An arginine next to a proline, in a loop of the Mycobacterium DUF433 domain-containing protein, marked the site addressed by an 88-residue minibinder. In the starting design, a binder loop hydrogen-bonded to this arginine through its backbone, while two helices lay against the neighboring, largely nonpolar surface. All structures and binding effects described here came from a prediction model, and none was measured in a laboratory.

Target sequence: MVERAQLGTDERGEKYVAELAVDADFPDIVVNPRRYSGQPTFAGRRLSVETIAGMVTAGEREEDLAADYGLSIAQVREAVGYVAKHGRAA

Starting binder sequence: SNLSPEAQRIFDTIVRIHEVAREFRAALANDDLPEEPEPITPESAANFLKYAAIGFTSDVKSFREVLVAEKGEEEADRIMGEFFELLQ

The first candidate, R9M/E19D, was a better predicted binder than the start and became the running best. In the binder's first helix, R9 had hydrogen-bonded to the backbone of target A24, which methionine only grazed. Position 19 made no lasting contact before or after, so the contacts did not explain the gain.

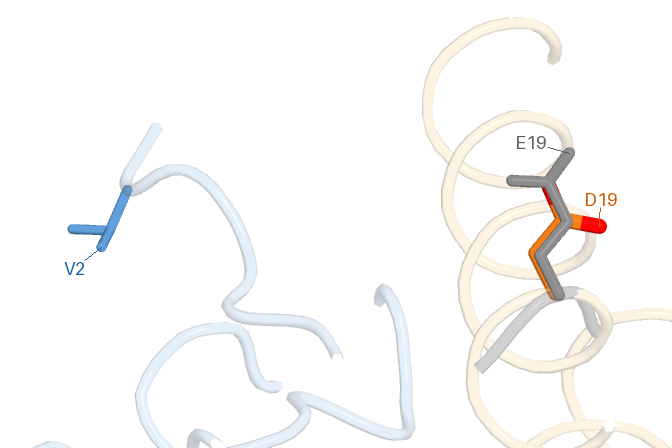
Binder mutation E19D is shown with target V2, with the old side chain gray, the new one orange and the target blue. Dashes in these pictures mark polar contacts in a single prediction; the text follows the consensus of the predictions, so the two can differ.

With E35D, the modelled interaction became much stronger, and the mutation was carried forward. Glutamate had made no steady contact, whereas aspartate brushed target R34. Elsewhere, binder D32 gained a salt bridge to target K15, and binder Y51 reached target A89. The shorter side chain may have acted indirectly, by changing how the loop settled.

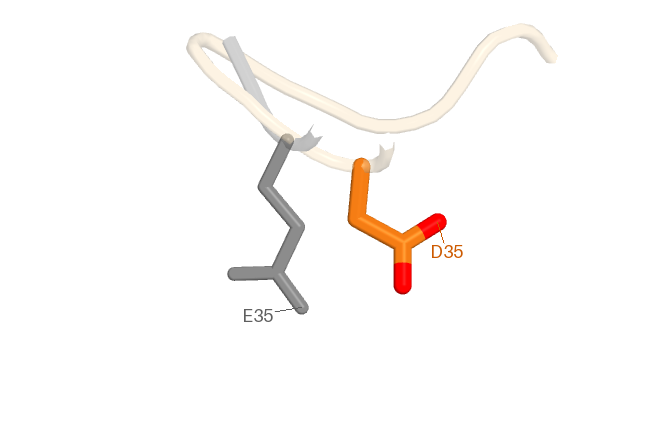
Binder mutation E35D is shown, with no target residue near enough to draw.

R16S/S44L was strongly disfavored by the calculation. Serine at 16 gave up most of the arginine's packing against target A5 and L20. In the second helix, leucine at 44 still met target S37 but had no hydroxyl to bond to the backbone of target P33. Either loss could have been responsible.

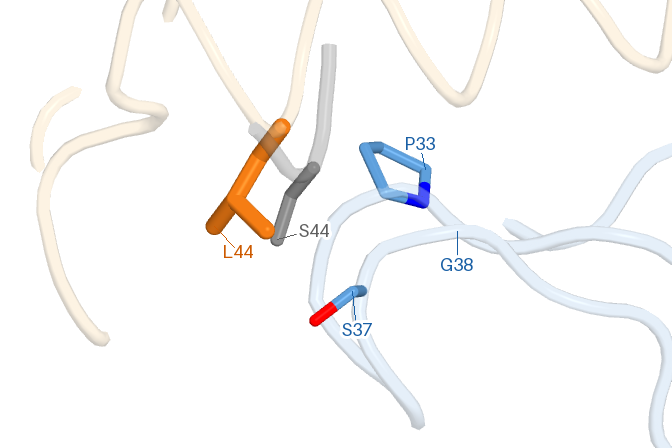
S44L is shown with target P33, S37 and G38.

E23D left predicted binding about level and was not kept. The shorter acid still rested against target L7, and the loss of binder Y51's contact with target A89 had no evident cost.

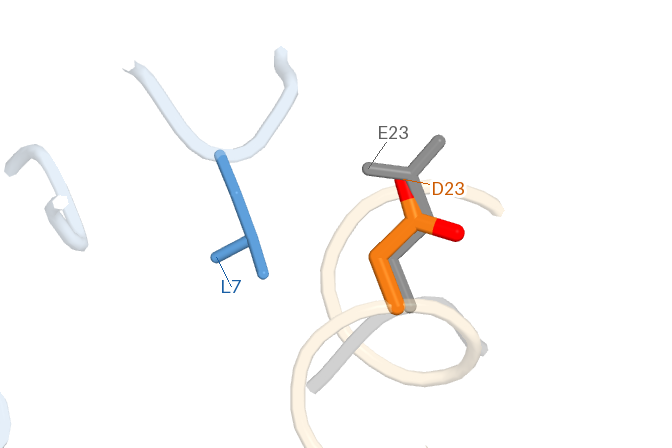
E23D is shown beside target L7.

Y51K/S58H was a poorer predicted binder than the running best. The tyrosine had covered target V31, Q39, P40 and A89, of which lysine retained only V31 and P40. Histidine at 58 traded a hydrogen bond to target K85 for one to target H86, and binder D32 lost its salt bridge. A flexible, charged chain was plausibly a poor substitute for a broad ring, although neither mutation was tested alone.

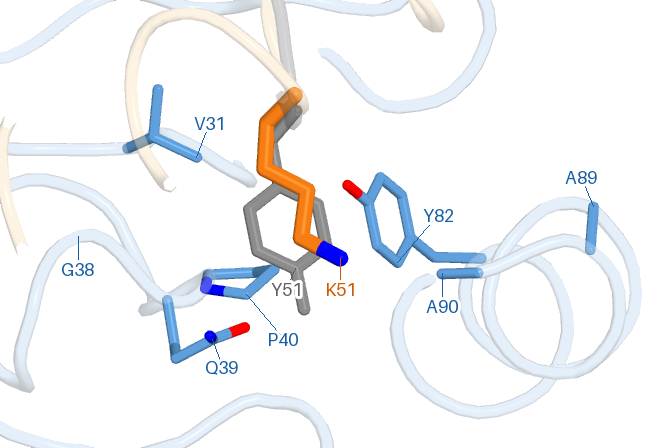
Y51K is shown with target residues including V31, Q39, P40 and A89.

The calculation was essentially indifferent to E36L, and the running best stood. Leucine only skimmed target R12 and R34, and the backbone hydrogen bond from position 36 to the latter disappeared, suggesting that this bond was dispensable.

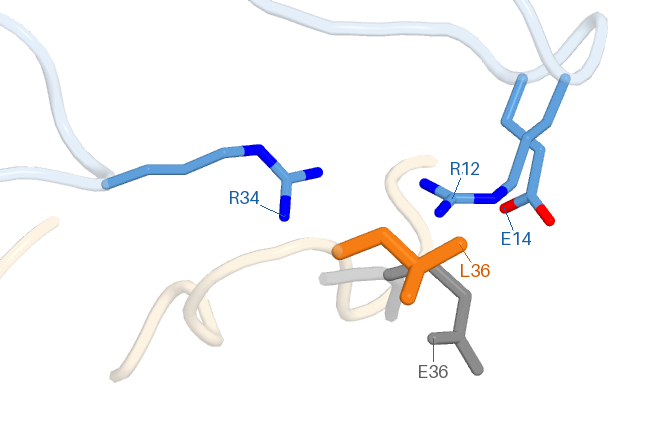
E36L is shown with target R12, E14 and R34.

D35A/E43Q was predicted to diminish binding sharply. Alanine lost the faint contact with target R34, while glutamine, like the glutamate before it, hardly met target S37. The pair removed two negative charges, but such small contact changes did not account for so large an effect.

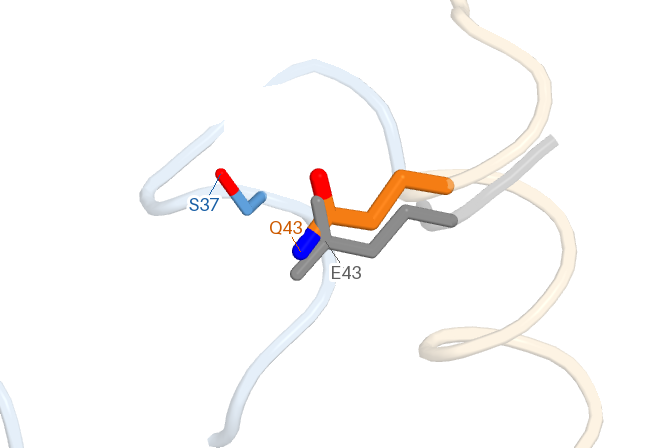
E43Q is shown beside target S37.

N47Q/K50Y/D59V was far less likely to bind, by the model, which could not place the binder reliably. Previously, binder N47 and D59 had hydrogen-bonded to the target backbone at S37 and A24, respectively, and binder K50 had grazed target A90. Lengthening one bonding side chain and making the other nonpolar may have removed both anchors, but no dependable new contacts were available to confirm this.

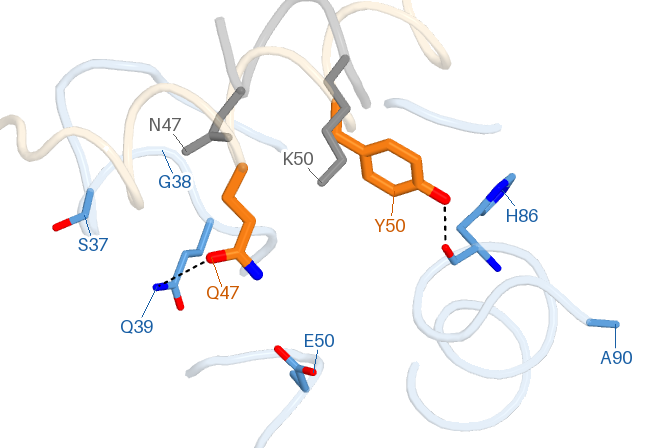
N47Q and K50Y are shown with target residues including S37, G38, Q39 and A90.

The modelled interaction weakened with T13S/A52P. Serine preserved the contact with target A24. Proline pressed against target L20, V22 and V31, where alanine had only brushed the first two, and binder I10 and I17 lost packing contacts. Because proline lacks the amide hydrogen used in helical bonding, it may have distorted the second helix and shifted the first.

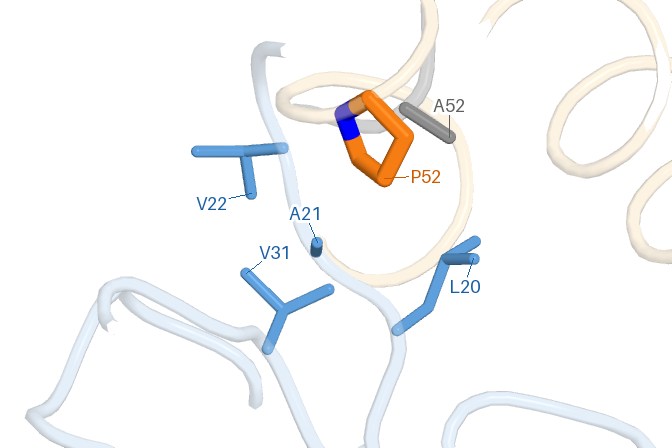
A52P is shown with target L20, A21, V22 and V31.

M9K/E36G/D59N was predicted to boost binding and became the running best. Binder D59 had sat close to the like charge of target D23. Neutral asparagine removed that pairing and hydrogen-bonded to the target backbone at V22 as well as A24. Lysine at 9 lay more fully against target A24, while glycine at 36 gave up the backbone bond to target R34. Relief of repulsion was a reasonable explanation, though the three contributions could not be separated.

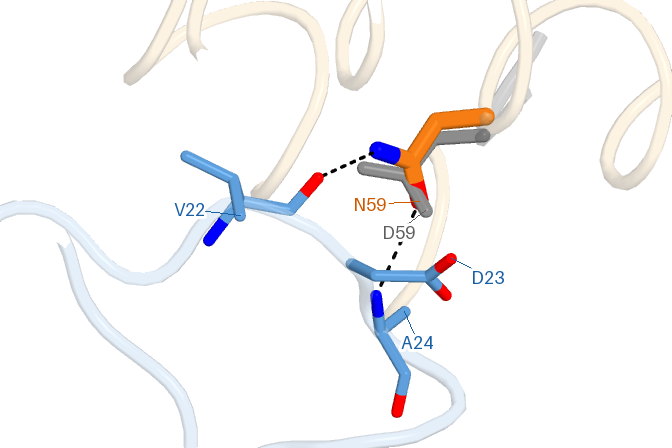
D59N is shown with target V22, D23 and A24.

D35W/G55L was a much poorer predicted binder, with no trustworthy placement on the target. Binder D35 and G55 had made only glancing contacts with target R34 and V22, respectively. Both replacements added considerable bulk, and leucine may have found no room where the second helix faced the target, but the cause remained uncertain.

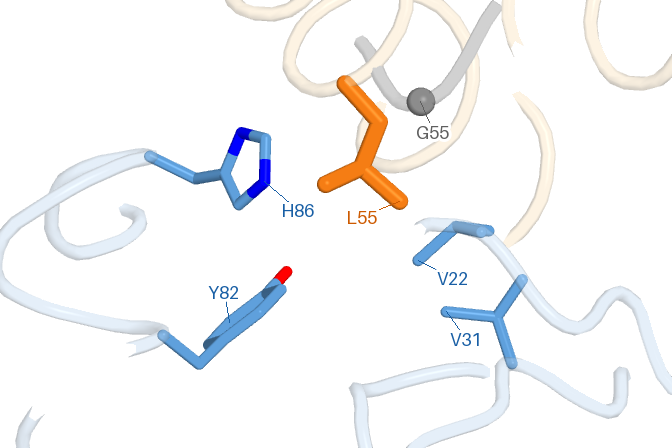
G55L is shown with target V22, V31, Y82 and H86.

The calculation heavily disfavored R16K/E23D/S44Y. Lysine scarcely reached target L20, whereas arginine had lain across target Q6 and L20. Tyrosine at 44 stayed against target P33 and S37 but lost the serine's hydrogen bond to the backbone. Aspartate at 23 met target A5 and L7 and had been harmless alone, which pointed to positions 16 and 44 without distinguishing between them.

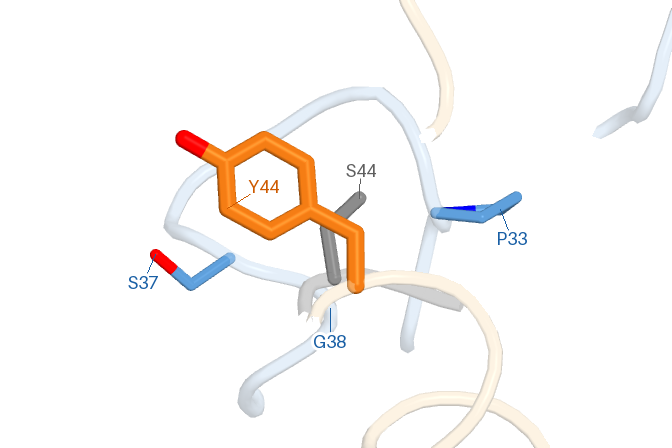
S44Y is shown with target P33, S37 and G38.

P34L/E38D/F48L made little difference to predicted binding and was not retained. Leucine at 34 lost the proline's contacts with target K15, Y16 and R34. Aspartate at 38 kept its backbone bond and moved the salt bridge from target R46 to R34. Leucine at 48 held target V31 and P33 but released L20 and N32. Either the lost contacts mattered little or the new salt bridge offset them.

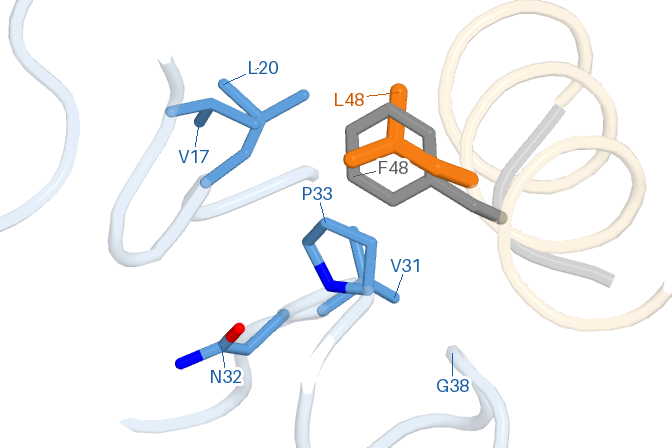
F48L is shown with target residues including L20, V31, N32 and P33.

E38S was about as likely to bind as the running best, by the model, and did not replace it. Serine gave up the salt bridge to target R46 but preserved the bond to target R34, which used the binder's backbone. A charge at 38 therefore seemed unnecessary.

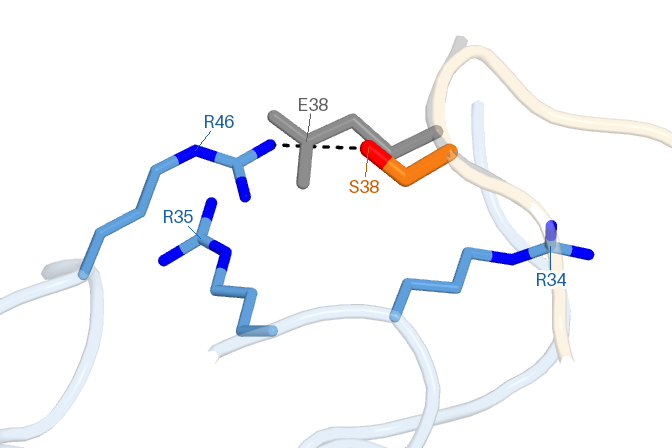
E38S is shown with target R34, R35 and R46.

The modelled interaction held roughly steady with D35S/E43I/S62R, which was also set aside. Serine at 35 lost the light touch on target R34, position 43 still grazed target S37, and position 62 exchanged a marginal contact with target K85 for one with target D25. Binder E23 gained contact with target A5 and a hydrogen bond to the backbone of target Q6, possibly compensating. In this combination, at least, aspartate at 35 was not essential.

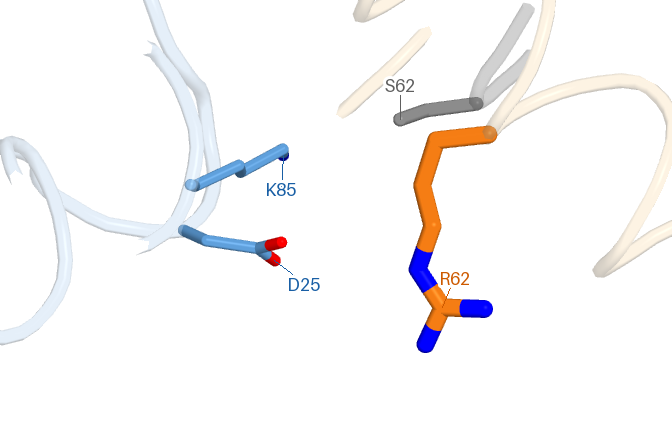
S62R is shown with target D25 and K85.

A52F was predicted to diminish binding greatly. Alanine had lightly touched target L20 and V22. The ring lay against target L20 and V31, while binder F48 lost its contact with L20. That same contact had vanished without penalty in the candidate containing F48L, so crowding at the interface seemed the likelier cause.

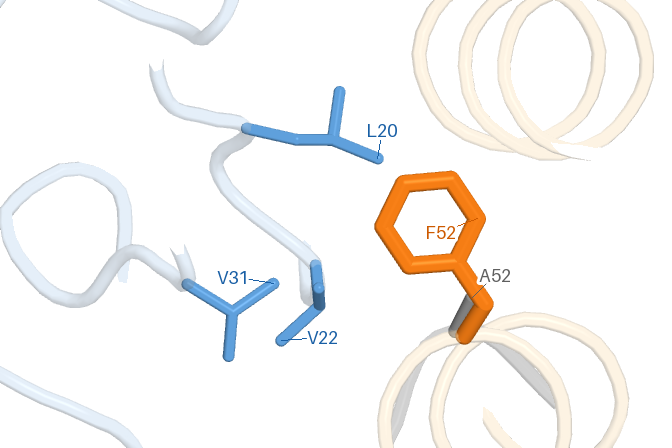
A52F is shown with target L20, V22 and V31.

The best design overall was thus the candidate produced by M9K/E36G/D59N. It differed from the start by R9K/E19D/E35D/E36G/D59N and was a far better predicted binder, with a confidently modelled interface.

Final binder sequence: SNLSPEAQKIFDTIVRIHDVAREFRAALANDDLPDGPEPITPESAANFLKYAAIGFTSNVKSFREVLVAEKGEEEADRIMGEFFELLQ

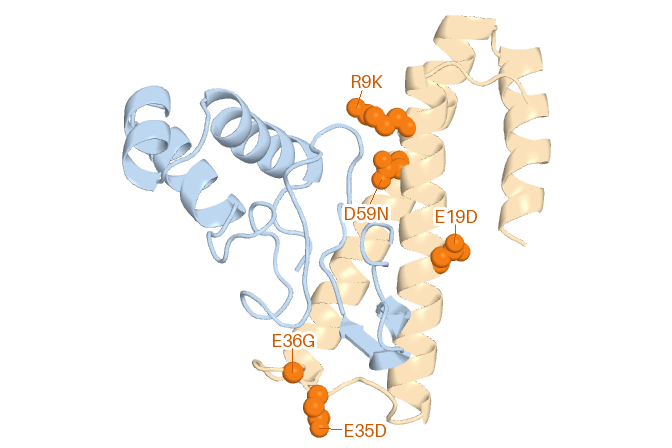
The whole final complex is shown with the target pale blue, the binder pale orange and the side chains that differ from the start as orange spheres.

The predictions favored a binder that combined nonpolar packing with hydrogen bonds to the target's backbone. Binder I17, V20 and F48 covered the target surface formed by L20, V22, V31 and P33, with leucine tolerated at 48, and aromatic Y51 lay over target V31 and P40. The compact polar side chains of binder S44, N47 and N59 supplied the bonds to the backbone, and the long chain of R16 reached target Q6 and L20, although the evidence for these positions came from combined mutations. The preferred design placed a neutral amide beside target D23. In the binder loop, aspartate rather than glutamate at 35 gave the only gain traced to a single mutation, while positions 36 and 38 were permissive. The clearest thing to avoid was bulk at 52. Less certainly, the predictions argued against proline there, large residues at 35, 44 or 55, and lysine at 51.